An arginine on one of the target's strands marks this site, hydrogen bonding to two neighbouring side chains of a 69-residue minibinder. The target is a fibroblast growth factor. Every structure and change in binding described here is a prediction; none is measured.

Target sequence: MLVYPAVINRTMGTIALACNDMTPEQMATNVNCSSPERHTRSYDYMEGGDIRVRRLFCRTQWYLRIDKRGKVKGTQEMKNSYNIMEIRTVAVGIVAIKGVESEYYLAMNKEGKLYAKKECNEDCNFKELILENHYNTYASAKWTHSGGEMFVALNQKGVPVRGKKTKKEQKTAHFLPMAIT

Starting binder: MRYAYLFISFPDGGRRVRYRVRFSARARLVAAQLVLQLLAADVSEWRRIVEAYARQYSDNPNFRVERLN

Backbone model:
Amino acid sequence: MLVYPAVINRTMGTIALACNDMTPEQMATNVNCSSPERHTRSYDYMEGGDIRVRRLFCRTQWYLRIDKRGKVKGTQEMKNSYNIMEIRTVAVGIVAIKGVESEYYLAMNKEGKLYAKKECNEDCNFKELILENHYNTYASAKWTHSGGEMFVALNQKGVPVRGKKTKKEQKTAHFLPMAIT
Amino acid sequence: MRYAYLFISFPDGGRRVRYRVRFSARARLVAAQLVLQLLAADVSEWRRIVEAYARQYSDNPNFRVERLN
């Protein structure tokens, strides 16, 4: 195994990138073994989009749901097919969230209103942050307001919260991606 | 399938823990995000961050986290 000298050192933490686990035949054709800059090439952000299929469970006890009419709200029904989401990485730290059954993308406009679209635009791009408690936050990648970032959130009644009234620390904005069973 | 690897090491609980992240081209952006999140966090948070990615990608053939010790 080859280890590249791309070592990042921060207060005794280290991160080292090693290129590959290859046979001799694979080494002869290896254009996939990269320097650290491989992760920054523009063509890779579209082709390197990984996918997770999850139910997004809010800490308020509601599953995120997008129905076939494009309505965004919470449901307590775990096995509802409208709460199955495809979470695709579209750039570093940025995801698009698509209701698998409805075929709508989750979106947020500049006023912080959650809605859904059949065809993705920048309103569908969310910064995904994995928190230490294993919940995630999803903030509009495009839109902010004077008070900061605007988050996807469901209140105690399962109703979407306007992004202008959200904070990263609030349980209404915390979602647990649950595997499909 | 061709893989790249991240080796992540840091002090935790009076010892040095070591992780290996194996990722394919399809998961390059996930690996990059992990690195950026680690660099933005204090090293005391690194174990929780790495293990959170391990959990959230545990069923993914393109991104696998393994504790080495």

That arginine is target R52, and its partners are Q56 and Y57, at the end of the binder's second helix. The binder's first strand pairs with target T14, A16 and A18, while its first helix lies across target A91, V92 and I15. Residues below belong to the binder unless marked as the target's. The starting design is the first lead.

## Variant 1: positions 10 and 56

With F10->T and Q56->T, predicted target engagement falls sharply relative to the current lead. Q56 hydrogen bonds to target R52, R54, H134 and N136, whereas threonine keeps only the contact with target I130. Position 10 is peripheral with either residue. The lost polar network is the likelier cause, though the substitutions are not separated.

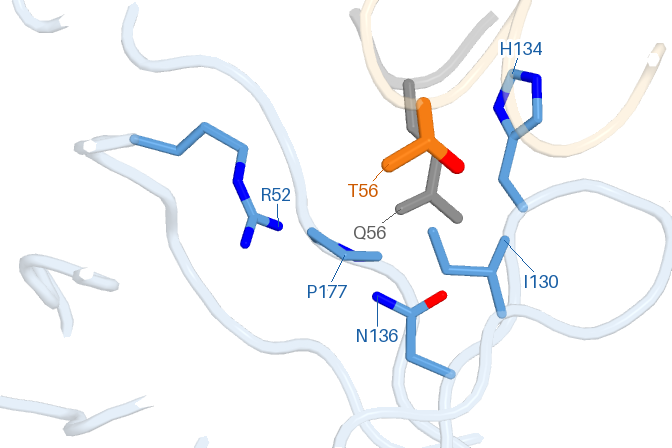
Q56->T near target R52, I130 and N136, with the old side chain gray, the new one orange and target residues blue. Each close-up shows one of several predicted models, with close polar atoms joined by dashes; only those that persist from model to model count as bonds in the text.

## Variant 2: position 56

The Q56->N variant is predicted to bind more avidly than the current lead, and replaces it. Asparagine keeps the hydrogen bonds to target R52, R54 and N136, giving up target H134 and P177. The salt bridge from D59 to target R54 also goes. Perhaps the shorter amide holds the central bonds with less flexibility to lose.

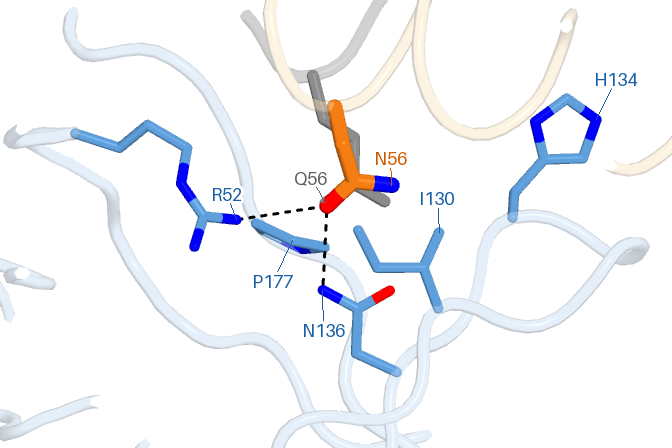
Q56->N among target R52, I130, H134 and N136.

## Variant 3: positions 53 and 57

The combined Y53->R and Y57->F change badly hurts predicted binding. Arginine still leans on target I130, but offers a charged, flexible chain in place of a ring. Phenylalanine stays against target R52 without the hydroxyl to hydrogen bond to it. Either could be responsible, and N56 alone carries forward.

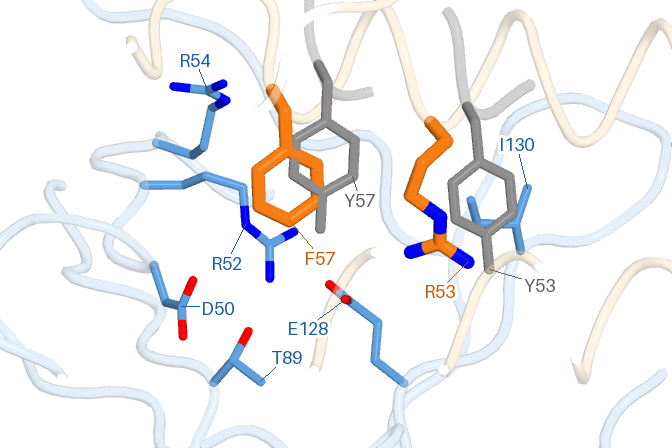
Y53->R and Y57->F near target R52 and I130.

## Variant 4: positions 32 and 39

A32->G with L39->R greatly weakens modelled binding. Glycine loosens the contact with target V92 and may destabilize the first helix. R39 leaves target I15 for target I8 and a salt bridge with target E25, and the whole binder shifts. The new charge pair apparently cannot make up for the lost hydrophobic seating.

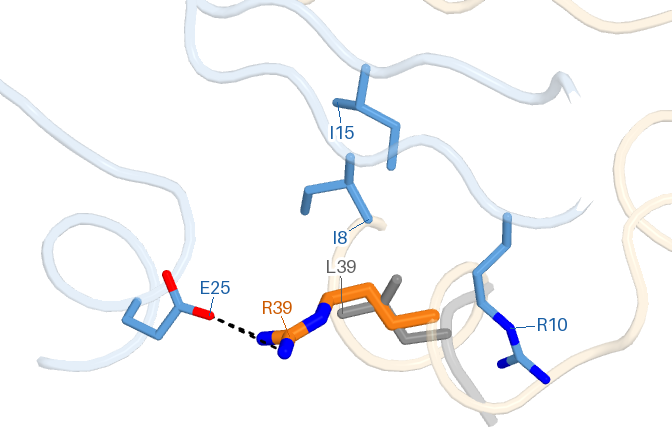
L39->R with target I8, I15 and E25.

## Variant 5: positions 9 and 60

S9->T with N60->D improves predicted engagement, and both join N56 in the current lead. T9 keeps the backbone pairing with target T14, and its branched side chain generally suits a strand. D60 trades a hydrogen bond to target D50 for an unpromising like-charge approach. Meanwhile, A27 and V30 settle against target D50, and D59 regains target R54. Neither substitution can be credited alone.

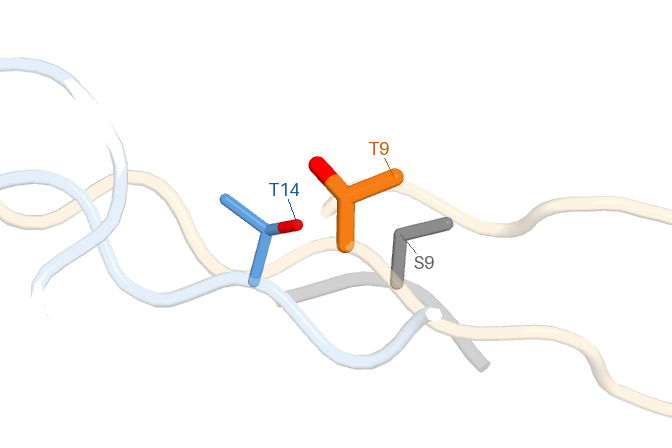
S9->T beside target T14.

## Variant 6: positions 5 and 41

The Y5->I, A41->Y variant is expected to bind far less avidly than the current lead, so it is dropped. I5 preserves the backbone bond to target A18. A41 only grazes target R10, and tyrosine there finds no stable partner. The contacts do not explain so large a loss.

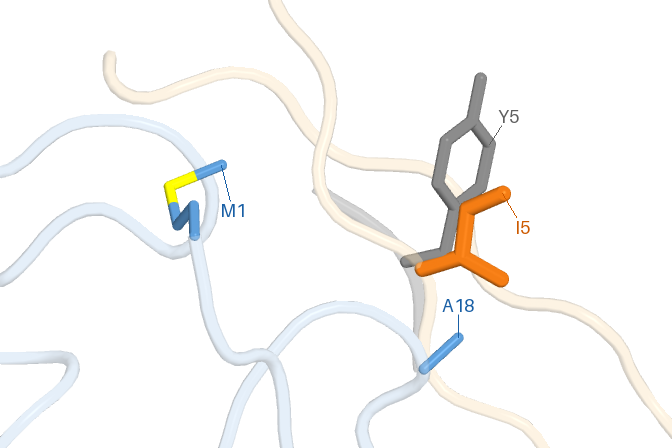
Y5->I near target M1 and A18.

## Variant 7: position 58

The S58->R change is roughly neutral for predicted binding and is not kept. Serine has no lasting target contact. With arginine, the backbone hydrogen bonds to target R54, but D59 loses its salt bridge to that residue, so the two effects may cancel.

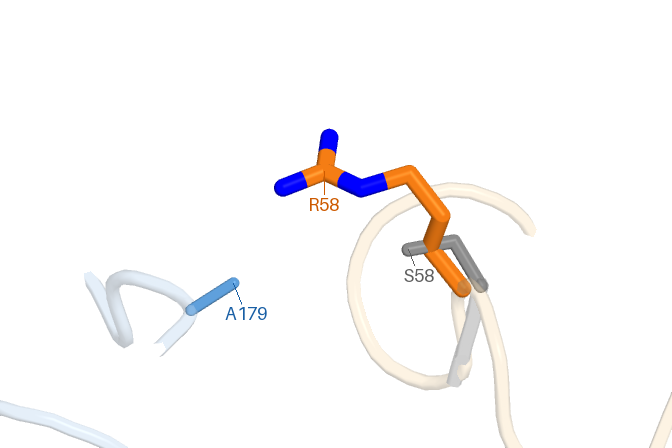
S58->R near target A179.

## Variant 8: positions 25 and 55

A25->L with R55->Y leaves modelled binding about where it is, and the current lead stays. Position 25 remains off the interface. Tyrosine gives up arginine's hydrogen bond to target H134, but rests against target H134, L176 and P177 and bonds to the proline's backbone. This patch seems to accept either large side chain.

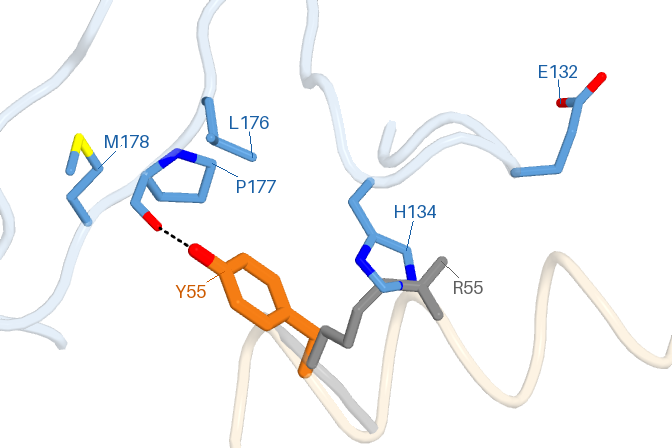
R55->Y against target H134, L176 and P177.

## Variant 9: position 36

After L36->E, predicted engagement is comparable to the current lead's, and leucine is retained. Leucine only brushes target V92, while glutamate makes fuller contact. Tolerance of a charge suggests that this position is partly exposed.

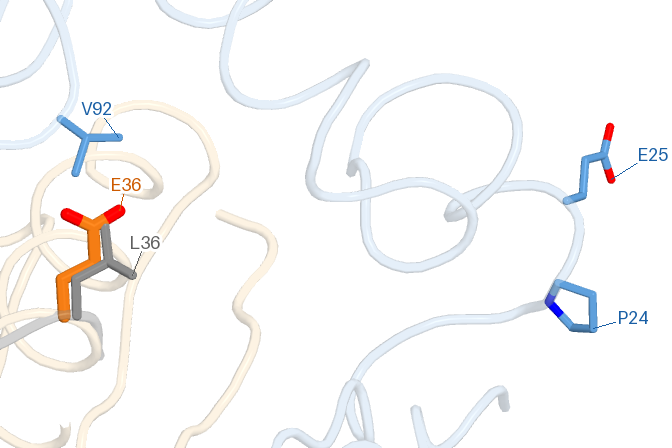
L36->E near target P24, E25 and V92.

## Variant 10: positions 26 and 56

The R26->S, N56->R variant is predicted to bind far less avidly, and is discarded. It has no reliably modelled placement, so new contacts cannot be read. In the current lead, R26 lies against target G49 and D50, and N56 bonds to target R54 and N136. An arginine at 56 could be too bulky and repelled by the target's arginines, though S26 may contribute.

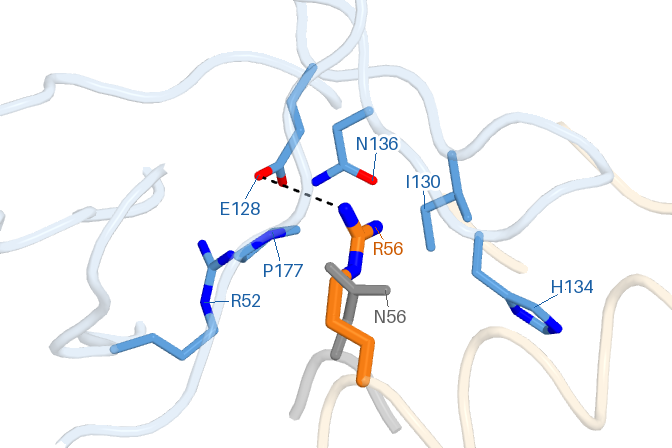
N56->R near target R52, I130 and N136.

## Variant 11: positions 30 and 56

The V30->F and N56->D change is predicted to hurt binding severely, and is rejected. F30 reaches target I130, and contacts around target D50 rearrange. Aspartate matches asparagine in size, yet loses the hydrogen bonds to target R54 and N136. All three non-amide residues tried at 56 accompany large losses, which suggests the amide matters, although each comes with a second substitution.

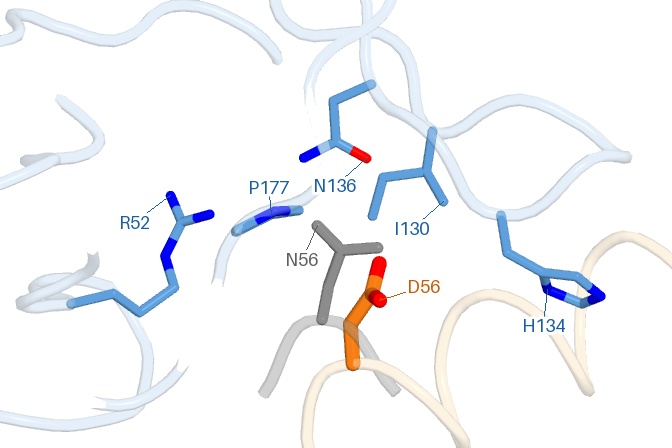
N56->D near target R52, I130 and N136.

## Variant 12: positions 43 and 59

V43->R with D59->A strongly weakens computed binding, leaving the current lead in place. The binder's placement becomes too uncertain to interpret. Valine sits lightly by target T11 and G13, where arginine may not fit, and alanine cannot reproduce the salt bridge from D59 to target R54. Earlier variants lose that bridge without harm, which casts some suspicion on R43.

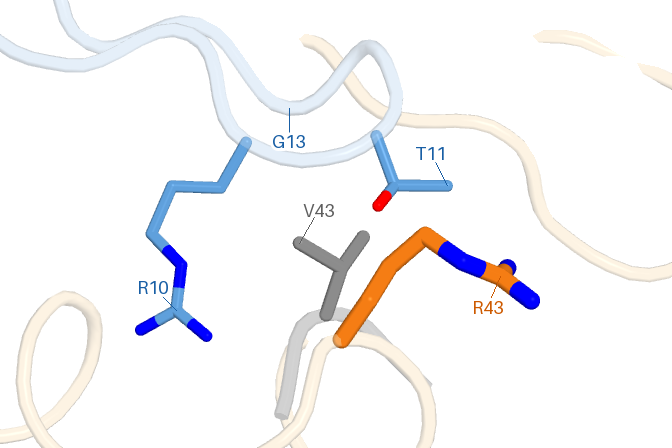
V43->R laid onto the earlier design's pose, near target R10, T11 and G13.

## Variant 13: positions 26 and 29

R26->V with L29->A raises predicted engagement, and this variant becomes the current lead. Valine keeps the backbone bond to target D50 with less side-chain contact. Leucine at 29 lies against target T89 and A91; alanine meets target V92 instead, and V30 takes up target T89. Less bulk may let the helix seat better, though the two substitutions arrive together.

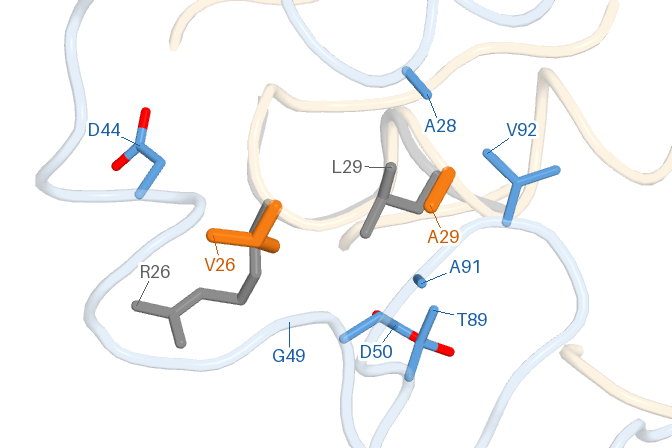
R26->V and L29->A near target D50, T89, A91 and V92.

## Variant 14: positions 3 and 26

The Y3->F, V26->R variant is expected to bind about as well as the current lead, which stands. Neither ring at 3 holds a target contact, and the backbone at 26 bonds to target D50 with either residue. Since restoring arginine costs little, A29 is the more probable source of the preceding gain.

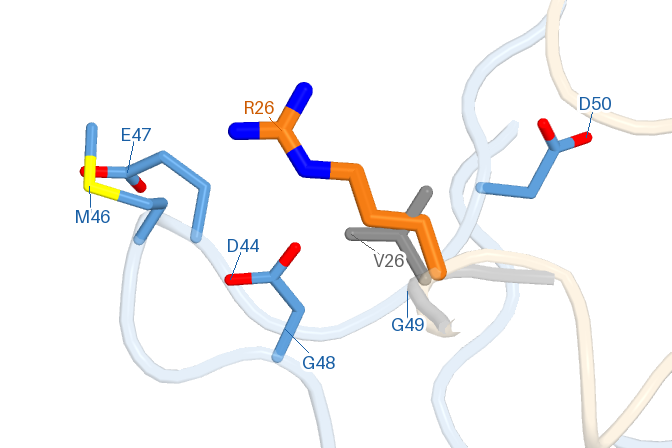
V26->R near target G49 and D50.

## Variant 15: positions 9 and 57

The T9->K and Y57->F change is essentially neutral for predicted binding and is not adopted. Lysine preserves the backbone pairing with target T14. Phenylalanine loses the hydrogen bond to target R52 but contacts both it and target I130. The hydroxyl therefore looks dispensable, pointing to Y53->R as the likelier problem in variant 3.

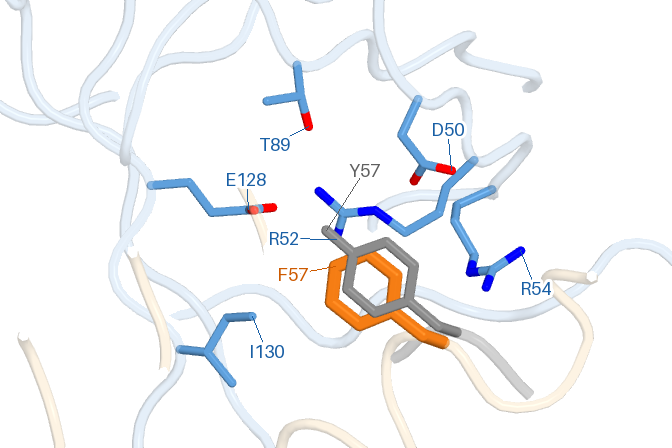
Y57->F near target R52 and I130.

## Variant 16: positions 30 and 49

V30->P with I49->F markedly weakens modelled binding, and both are dropped. No dependable arrangement of the complex emerges. In the current lead, V30 touches target T89 and I49 touches target E132. Proline could distort the first helix, and phenylalanine could crowd the second, but these remain guesses.

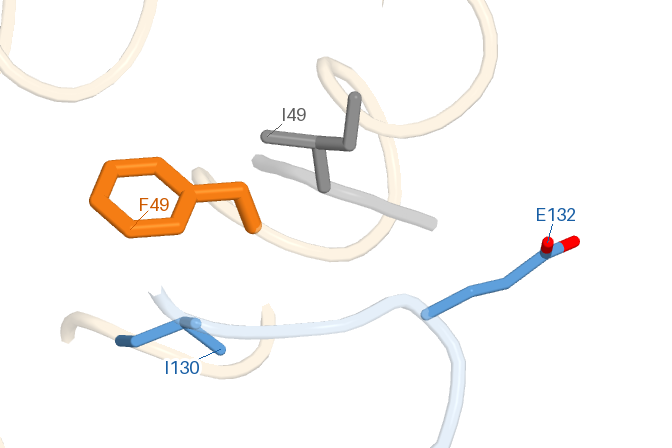
I49->F near target I130 and E132.

## Variant 17: positions 3 and 45

With Y3->F and E45->R, predicted engagement improves, and both enter the current lead. E45 sits close to the like charge of target E132. Arginine turns that into a salt bridge, and R48 forms one with the same glutamate. F3 only skims target D21 and was part of a neutral pair earlier, so the charge reversal probably supplies the gain.

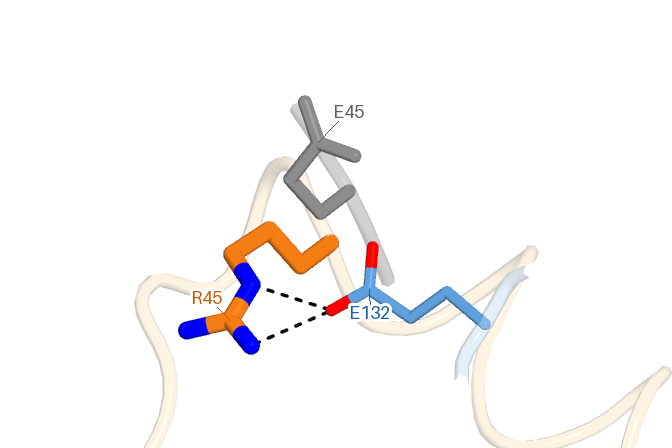
E45->R beside target E132.

## Variant 18: positions 6 and 35

The L6->I, V35->Y variant is predicted to bind about as avidly as the current lead, and is not carried forward. Isoleucine loosens the contact with target L17, while tyrosine keeps target I15 and adds target I8. A small loss and a small gain may offset each other.

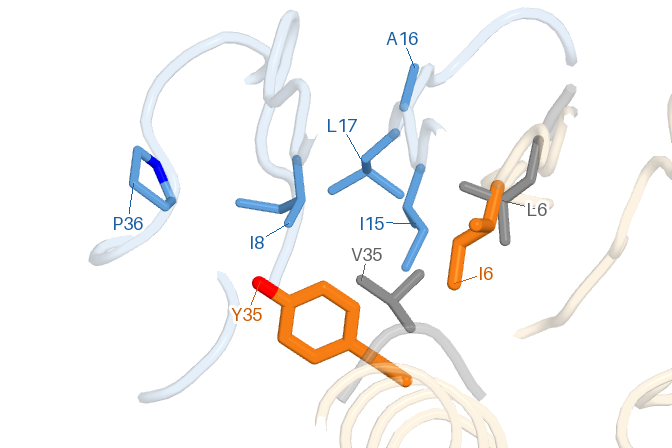
L6->I and V35->Y near target I8, I15 and L17.

## What the target favors

The best design overall is variant 17, predicted to bind far better than the start. It carries Y3->F, S9->T, R26->V, L29->A, E45->R, Q56->N and N60->D, and its interface is modelled with confidence.

Final binder: MRFAYLFITFPDGGRRVRYRVRFSAVARAVAAQLVLQLLAADVSRWRRIVEAYARNYSDDPNFRVERLN

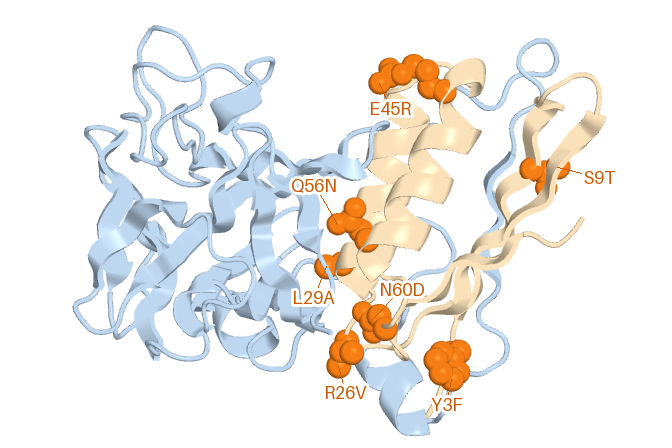
The final complex, with the target pale blue, the binder pale orange and side chains that differ from the start as orange spheres.

The predictions favor a binder anchored by backbone bonds from positions 5, 7 and 9 to target A18, A16 and T14, and from 26 to target D50. Side chains at 9 and 26 have some latitude. Around target I15, the modelled interface uses hydrophobic residues at 35, 38, 39 and 46, and near target V92 it favors alanines at 29 and 32.

On the second helix, the predictions favor an amide at 56, preferably asparagine, between target R52 and N136. Aromatic rings suit 53 and 57, against target I130 and R52, and arginines at 45 and 48 complement target E132.

They argue against an acid at 45 and against threonine or a charge at 56. Arginine at 39, 43 or 53, glycine at 32, and proline or phenylalanine at 30 also look best avoided, as do I5, Y41 and F49, though all the large predicted losses come from paired substitutions.